How does a binder grip a patch that is part grease and part bare backbone? This site on thioredoxin offers an exposed tryptophan, a loop with main-chain groups open to hydrogen bonding, and charged side chains nearby. Covering the greasy parts is favorable, but any polar group buried along the way needs a partner.

The target sequence is: MSAGGNCGACKQPLWPDQVLELTDQSFAAHTGRSDLPVLVDFWASWCGPCKMMAPQFEQAAKDWRGKVRFAKLNTEQAQGPASQFGIRSIPTMILFQNGREVARQSGAMNQAQISQWLQSKGIR

The binder, a nanobody, starts as: DVQLVESGGGLVQPGGSLRLSCAASESVLSEWDVAWYRQGPGEQRELVAVIMISGILYYADSVKGRFTISRDNAKNMVYLLMSNLRPEDTAVYYCNRIPRGPWGQGTQVTVSS

Structure prediction before any mutation:
């Protein structure tokens, strides 16, 4: 029998106040098996606009707790998903529902802009 | 995958200049953030400079003020103009997109001491 059932579907680590860090290995399960939309920030440590956006993204994650799961992917360390989804510049946010990309936005956004963007995509 | 080809390396005296070129197999360089990296003898590959689609530039502290990254969209080229070269700049130089794709062969820059 399967050991303990589908742990990814049922028992994710706490989706916390803060943003979950994804890897090549964890990306598909977290975006594909989420019962809530997942917003992923594709970033890199050398990227000034990415670093300016990070605290804004974290605040938006708190604002949207229970409605949208927030995650980030370091494109220097995890190249698979960035290539799969055709990331051409950073920062880029992609909104996933049921493992499918439903929207994306390139360029840094502040907390209010992130919230307005999510609302414009019908998230509530 | 789109292949990037580096060129323009060579032997140069300290204080000299070289311009490296980064070409793509397809006309896509204007659509990517593009970076130059280098790897010196016995060292890890390090990021040198980035030109973003937005026009924002990044330079490593070791090259700031001496190197200039630029893009010519009409020619589908990215350049690294290296001025006031030092022996420490000796390395194989690579360009790549951001996020990184496959590495090319690179181009050797040797600054004679």
């Amino acid at each position: 029998m399967s050991a303990g059932g589908n742990c990814g579907a049922c028992k994710q680590p706490l989706w916390p106040d803060q943003v979950l860090e994804l890897t090549d290995q964890s990306f598909a399960a977290h975006t594909g098996r989420s019962d809530l939309p997942v917003l992923v920030d594709f970033w890199a440590s050398w990227c000034g606009p990415c670093k300016m956006m990070a605290p804004q993204f974290e605040q938006a994650a708190k604002d949207w707790r229970g409605k949208v799961r927030f995650a980030k992917l370091n494109t220097e360390q995890a190249q698979g998903p960035a290539s799969q989804f055709g990331i051409r510049s950073i920062p880029t946010m992609i909104l996933f529902q049921n493992g499918r990309e439903v929207a994306r936005q390139s360029g840094a956004m502040n907390q209010a802009q992130i919230s307005q963007w999510l609302q414009s995509k019908g998230i509530r | 995958d789109v292949q990037l080809v580096e060129s323009g390396g060579g032997l140069v005296q300290p204080g000299g200049s070289l311009r490296l070129s980064c070409a793509a197999s397809e006309s896509v360089l204007s659509e990517w953030d593009v970076a130059w990296y280098r790897q010196g003898p016995g060292e890890q590959r390090e990021l040198v400079a980035v030109i973003m689609i937005s026009g924002i530039l990044y330079y490593a502290d070791s090259v700031k003020g001496r190197f200039t990254i630029s893009r010519d969209n009409a020619k589908n080229m990215v350049y690294l103009l290296m001025s006031n070269l030092r022996p420490e700049d000796t390395a194989v130089y690579y360009c790549n997109r951001i996020p990184r794709g496959p590495w090319g062969q690179g181009t050797q820059v040797t600054v004679s001491s």

Residues are numbered sequentially along each chain, not by an antibody scheme. All structures and binding outcomes here are computed estimates, and none has been measured. Each round mutates the parent, the best design so far.

What happens with M52Q in CDR2 and R100F in CDR3? Prediction: the pair comes out ahead and becomes the parent. Binder M52 only grazes target W46, C47 and I90, whereas glutamine rests against W46 and hydrogen-bonds to the I90 backbone. F100 gives up arginine's salt bridge and backbone hydrogen bond with target E76 to lie against Q79. This round cannot divide the credit.

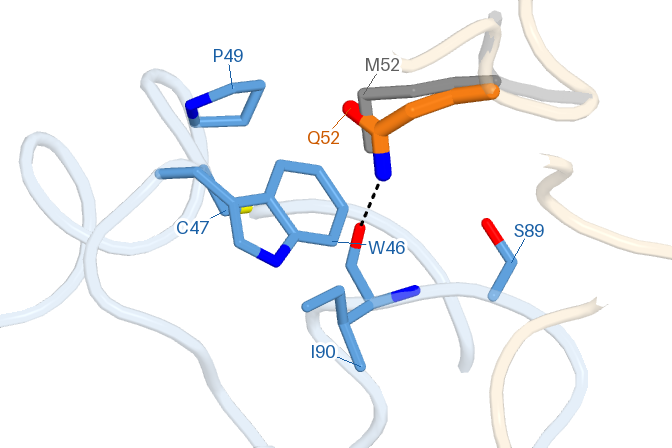
M52Q near target W46, C47 and I90, with the old side chain gray, the new one orange and target residues blue. In every panel, a dashed line is a polar contact in that particular model; the text follows the consensus of the predictions, so the two can differ.

How does D33Q in CDR1 fare? Prediction: it falls far behind. Binder D33 pairs backbone to backbone with target R88 and hydrogen-bonds to S89 and the I90 backbone. With the longer, neutral glutamine, no reliable binding arrangement emerges, suggesting that these bonds need aspartate's reach or charge.

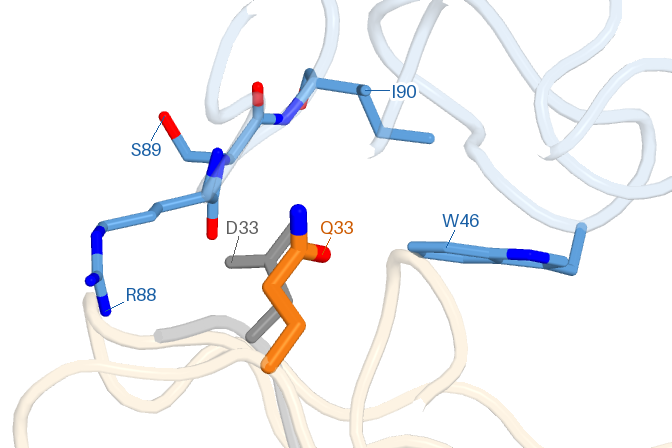
D33Q beside target R88, S89 and I90.

What about W32Q, next door? Prediction: the modelled interaction gets stronger, and the mutation is kept. Both side chains lean on target R88, while binder I53 loses its contact with that arginine. The contacts do not explain the gain.

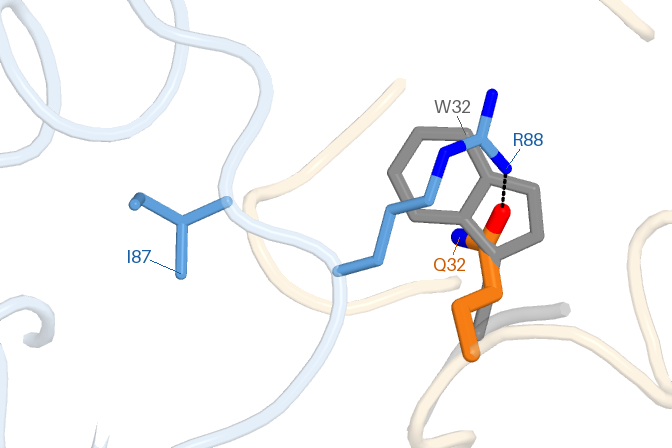
W32Q beside target I87 and R88.

What does Q52M do? Prediction: restoring methionine weakens binding sharply. The complex can no longer be modelled with confidence, although the starting design tolerated this residue. Methionine cannot replace glutamine's hydrogen bond to the target I90 backbone, which likely matters in this parent.

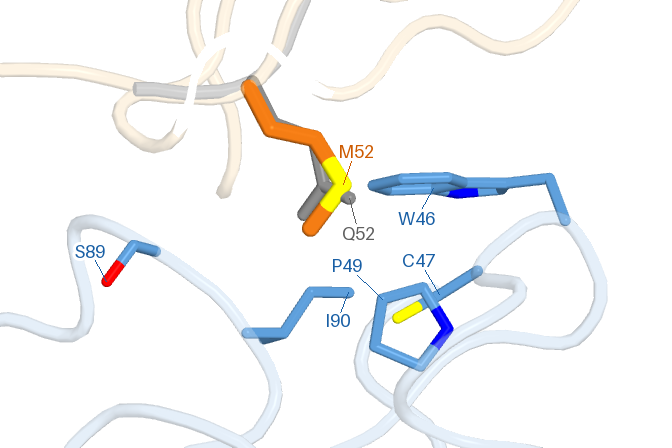
Q52M near target W46, C47 and I90.

How does the binder respond to D33F? Prediction: it is far inferior by the score, with no dependable placement on the target. A phenyl ring adds bulk and cannot make side-chain hydrogen bonds, probably a poor match for the polar groups of target S89 and I90.

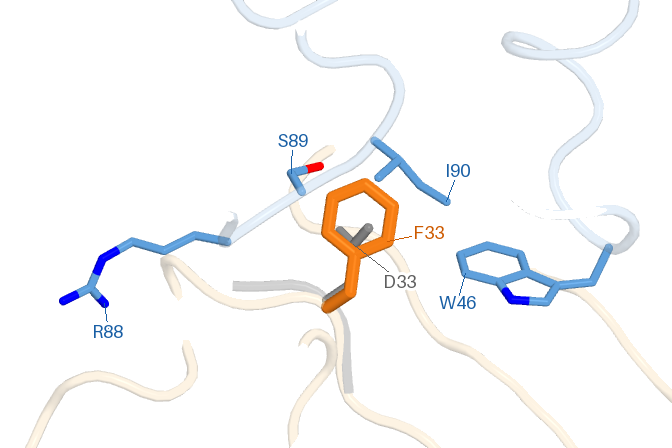
D33F laid onto the earlier design's pose, near target R88, S89 and I90.

And D33Y together with Q52N? Prediction: binding is greatly impaired, and the docking becomes uncertain. Both original binder residues hydrogen-bond to the target I90 backbone. Tyrosine may be too large and asparagine too short to do so, but their effects cannot be separated.

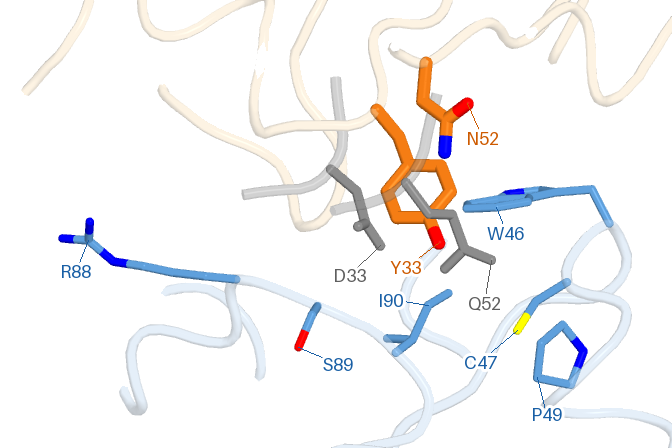
D33Y and Q52N around target W46, S89 and I90.

Where does Q52V land? Prediction: far behind the parent, without a trustworthy bound structure. Valine is short and nonpolar, so it may struggle to reach target W46, and, like methionine, it has no amide to offer the I90 backbone.

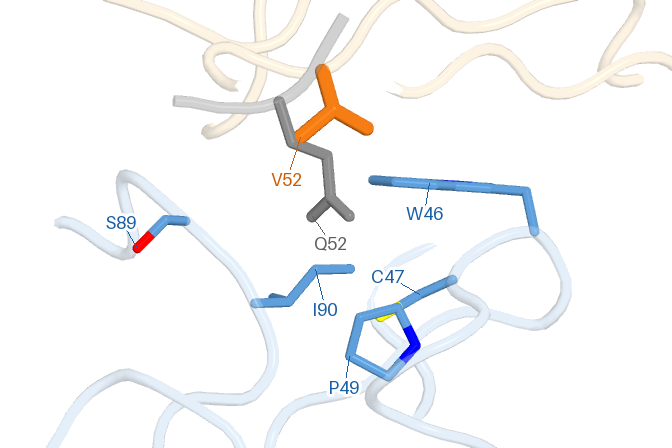
Q52V near target W46 and I90.

What comes of I98W in CDR3? Prediction: binding is about unchanged, so the parent stays. Isoleucine touches target W46, and tryptophan extends that to E76 and R88. Meanwhile, binder P99 loses contact with target A82, which may cancel any benefit.

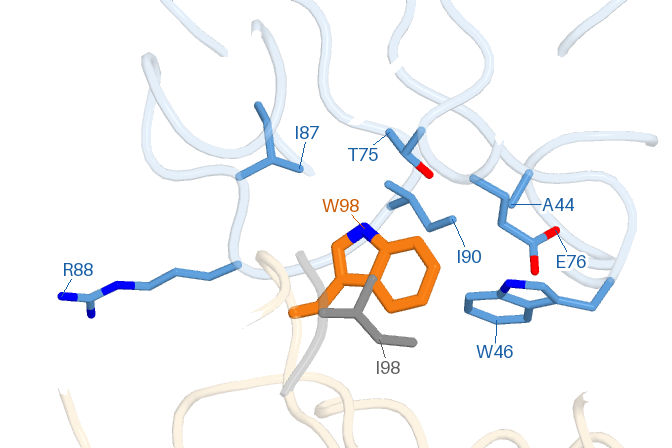
I98W among target W46, E76 and R88.

What is the effect of I53P in CDR2? Prediction: it strengthens binding and carries forward. Proline sits against target S89 just as isoleucine does, and binder D33 now reaches target W46. Proline's ring restricts the backbone, so it may hold the loop in a shape that seats its neighbors better.

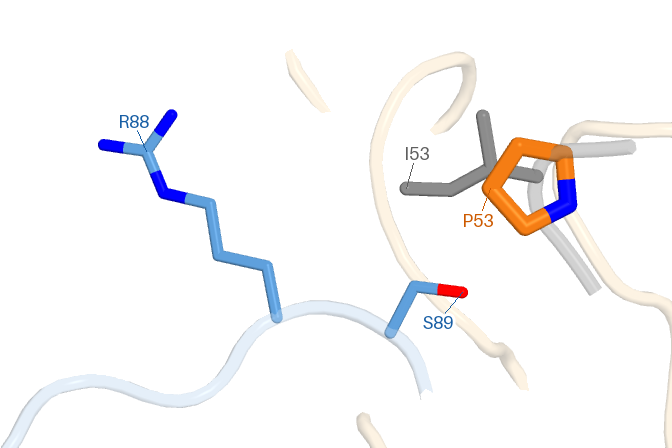
I53P beside target R88 and S89.

How do D33L and I98F do together? Prediction: the modelled interaction gets weaker. L33 keeps the backbone pairing with target R88 and the W46 contact, but loses the hydrogen bonds to S89 and I90. F98 leaves W46 for target T75, I87, R88 and I90, while binder P99 shifts from I87 to S83. The lost hydrogen bonds are a plausible cause, though neither mutation is tested alone.

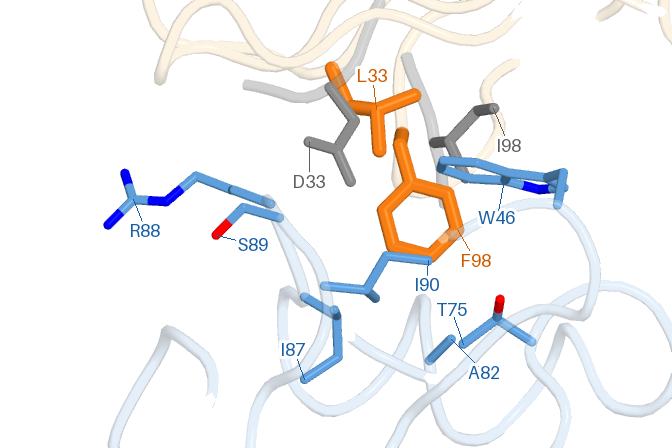
D33L and I98F among target W46, T75, I87, R88, S89 and I90.

What does I98R bring? Prediction: it comes out roughly level and is not kept. Arginine trades the target W46 contact for a salt bridge with E76 and a contact with R88. Binder P99 also meets R88 but lets go of A82 and I87. The new charge pair seems only to offset the lost nonpolar contacts.

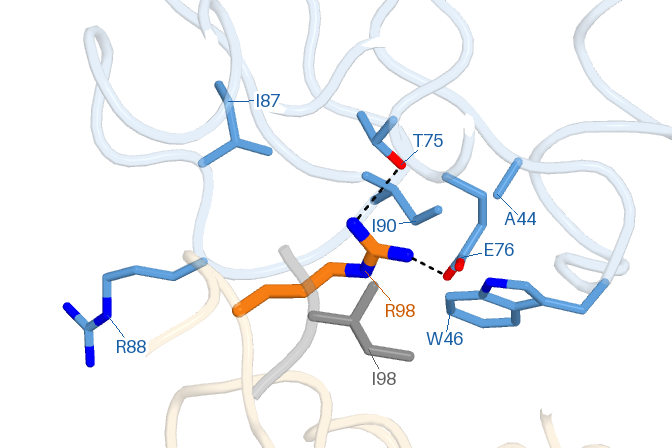
I98R near target W46, E76 and R88.

What follows from E31Q in CDR1 with Y58G in CDR2? Prediction: binding weakens greatly, and the binder's position becomes unreliable. Glutamine removes the charge behind binder E31's salt bridge with target R88, and glycine removes the ring lying against target W46. Either loss, or both, could be responsible.

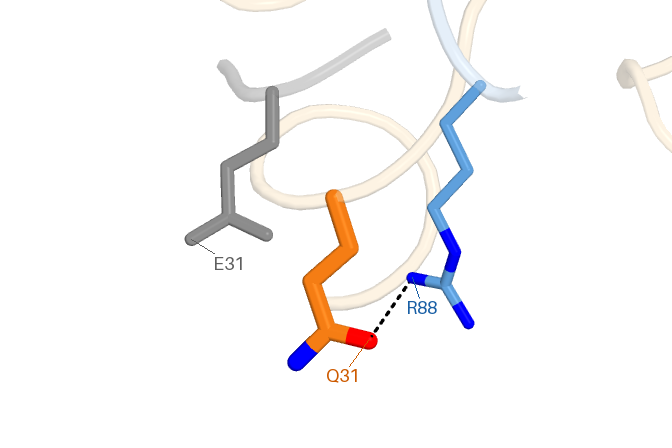
E31Q beside target R88.

What about Q32Y with F100P? Prediction: the combination is superior by the score and becomes the parent. Binder position 32 still meets target R88, and position 100 still meets Q79, so the contacts offer no clear explanation. Tyrosine can present both a ring and a hydroxyl to arginine, and proline may stiffen CDR3, but neither is isolated here.

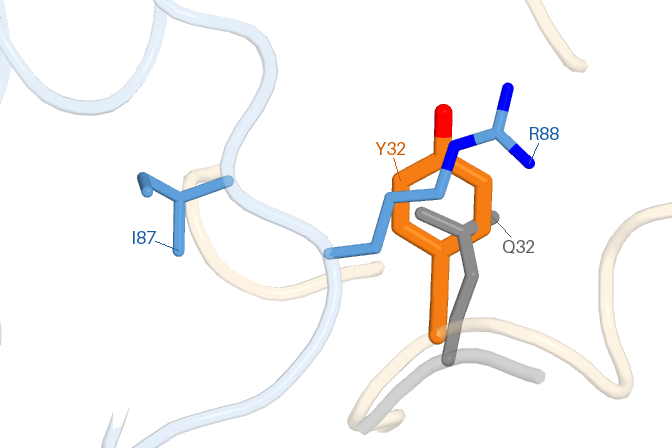
Q32Y beside target I87 and R88.

How does P53I compare? Prediction: going back to isoleucine impairs binding. The target S89 contact remains, but binder D33 no longer touches target W46. This mirrors the earlier swap and supports the idea that proline helps indirectly.

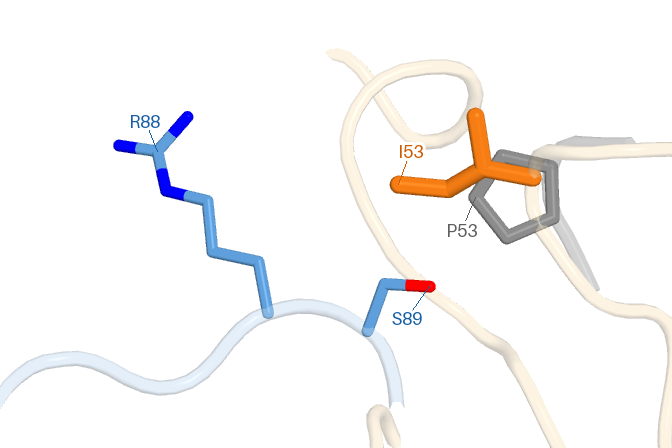
P53I beside target R88 and S89.

And P53Y? Prediction: it comes out far behind. Tyrosine also touches target S89, and the contact between binder D33 and target W46 again disappears. Its bulk may explain why it does worse than isoleucine, though the contacts do not show this.

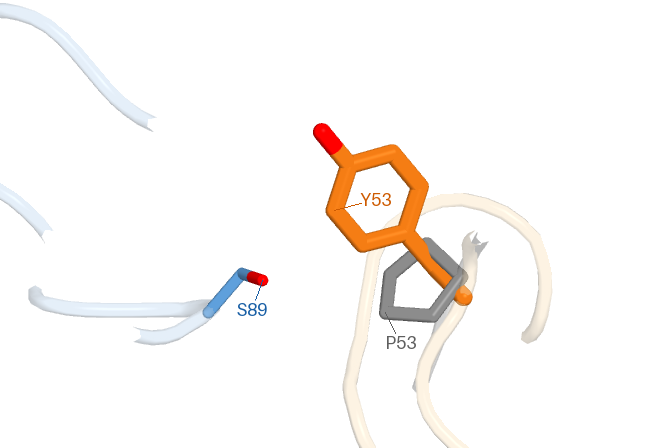
P53Y beside target S89.

What does P99V in CDR3 do? Prediction: binding improves, and the mutation is kept. Valine retains proline's contacts with target A82 and I87 and adds S83. Binder I98 gains target I90, while binder P100 loses Q79. The small branched side chain appears to fit well where the target's helix meets its loop.

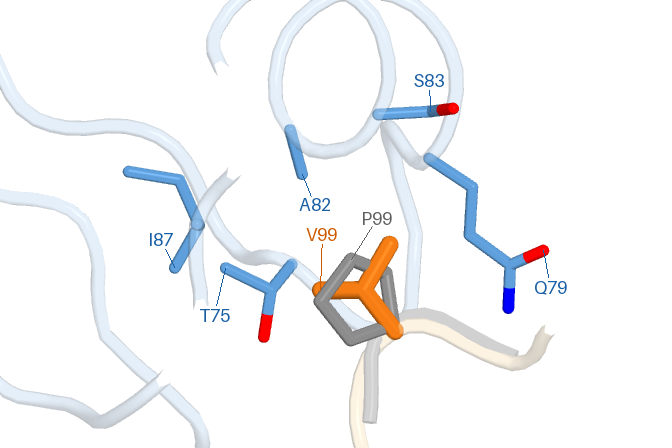
P99V among target A82, S83 and I87.

This design is the overall best, far ahead of the start in the prediction and with a confidently modelled interface. It carries W32Y, M52Q, I53P, P99V and R100P.

Its sequence is: DVQLVESGGGLVQPGGSLRLSCAASESVLSEYDVAWYRQGPGEQRELVAVIQPSGILYYADSVKGRFTISRDNAKNMVYLLMSNLRPEDTAVYYCNRIVPGPWGQGTQVTVSS

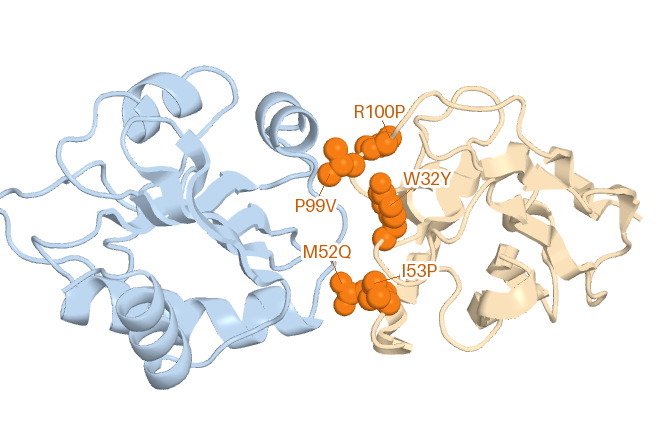
The whole final complex, with the target pale blue, the binder pale orange and side chains that differ from the start as orange spheres.

The predictions favor polar partners for the target's R88 to I90 loop, with close packing around them. Binder D33 and Q52 both hydrogen-bond to the I90 backbone, and every variant replacing either falls behind. Target R88 takes a salt bridge from binder E31 and, in the final model, a hydrogen bond from Y32. Target W46 is enclosed by binder D33, L47, V50, Q52, Y58 and I98.

At the edges, the predictions favor compact side chains: proline at binder 53 against target S89, and valine at 99 against A82, S83 and I87. A larger residue at 98 brings no clear gain, and a salt bridge to target E76 appears dispensable. They argue against bulky or nonpolar residues at 33, losing the glutamine at 52, tyrosine at 53, and giving up the E31 charge and Y58 ring together.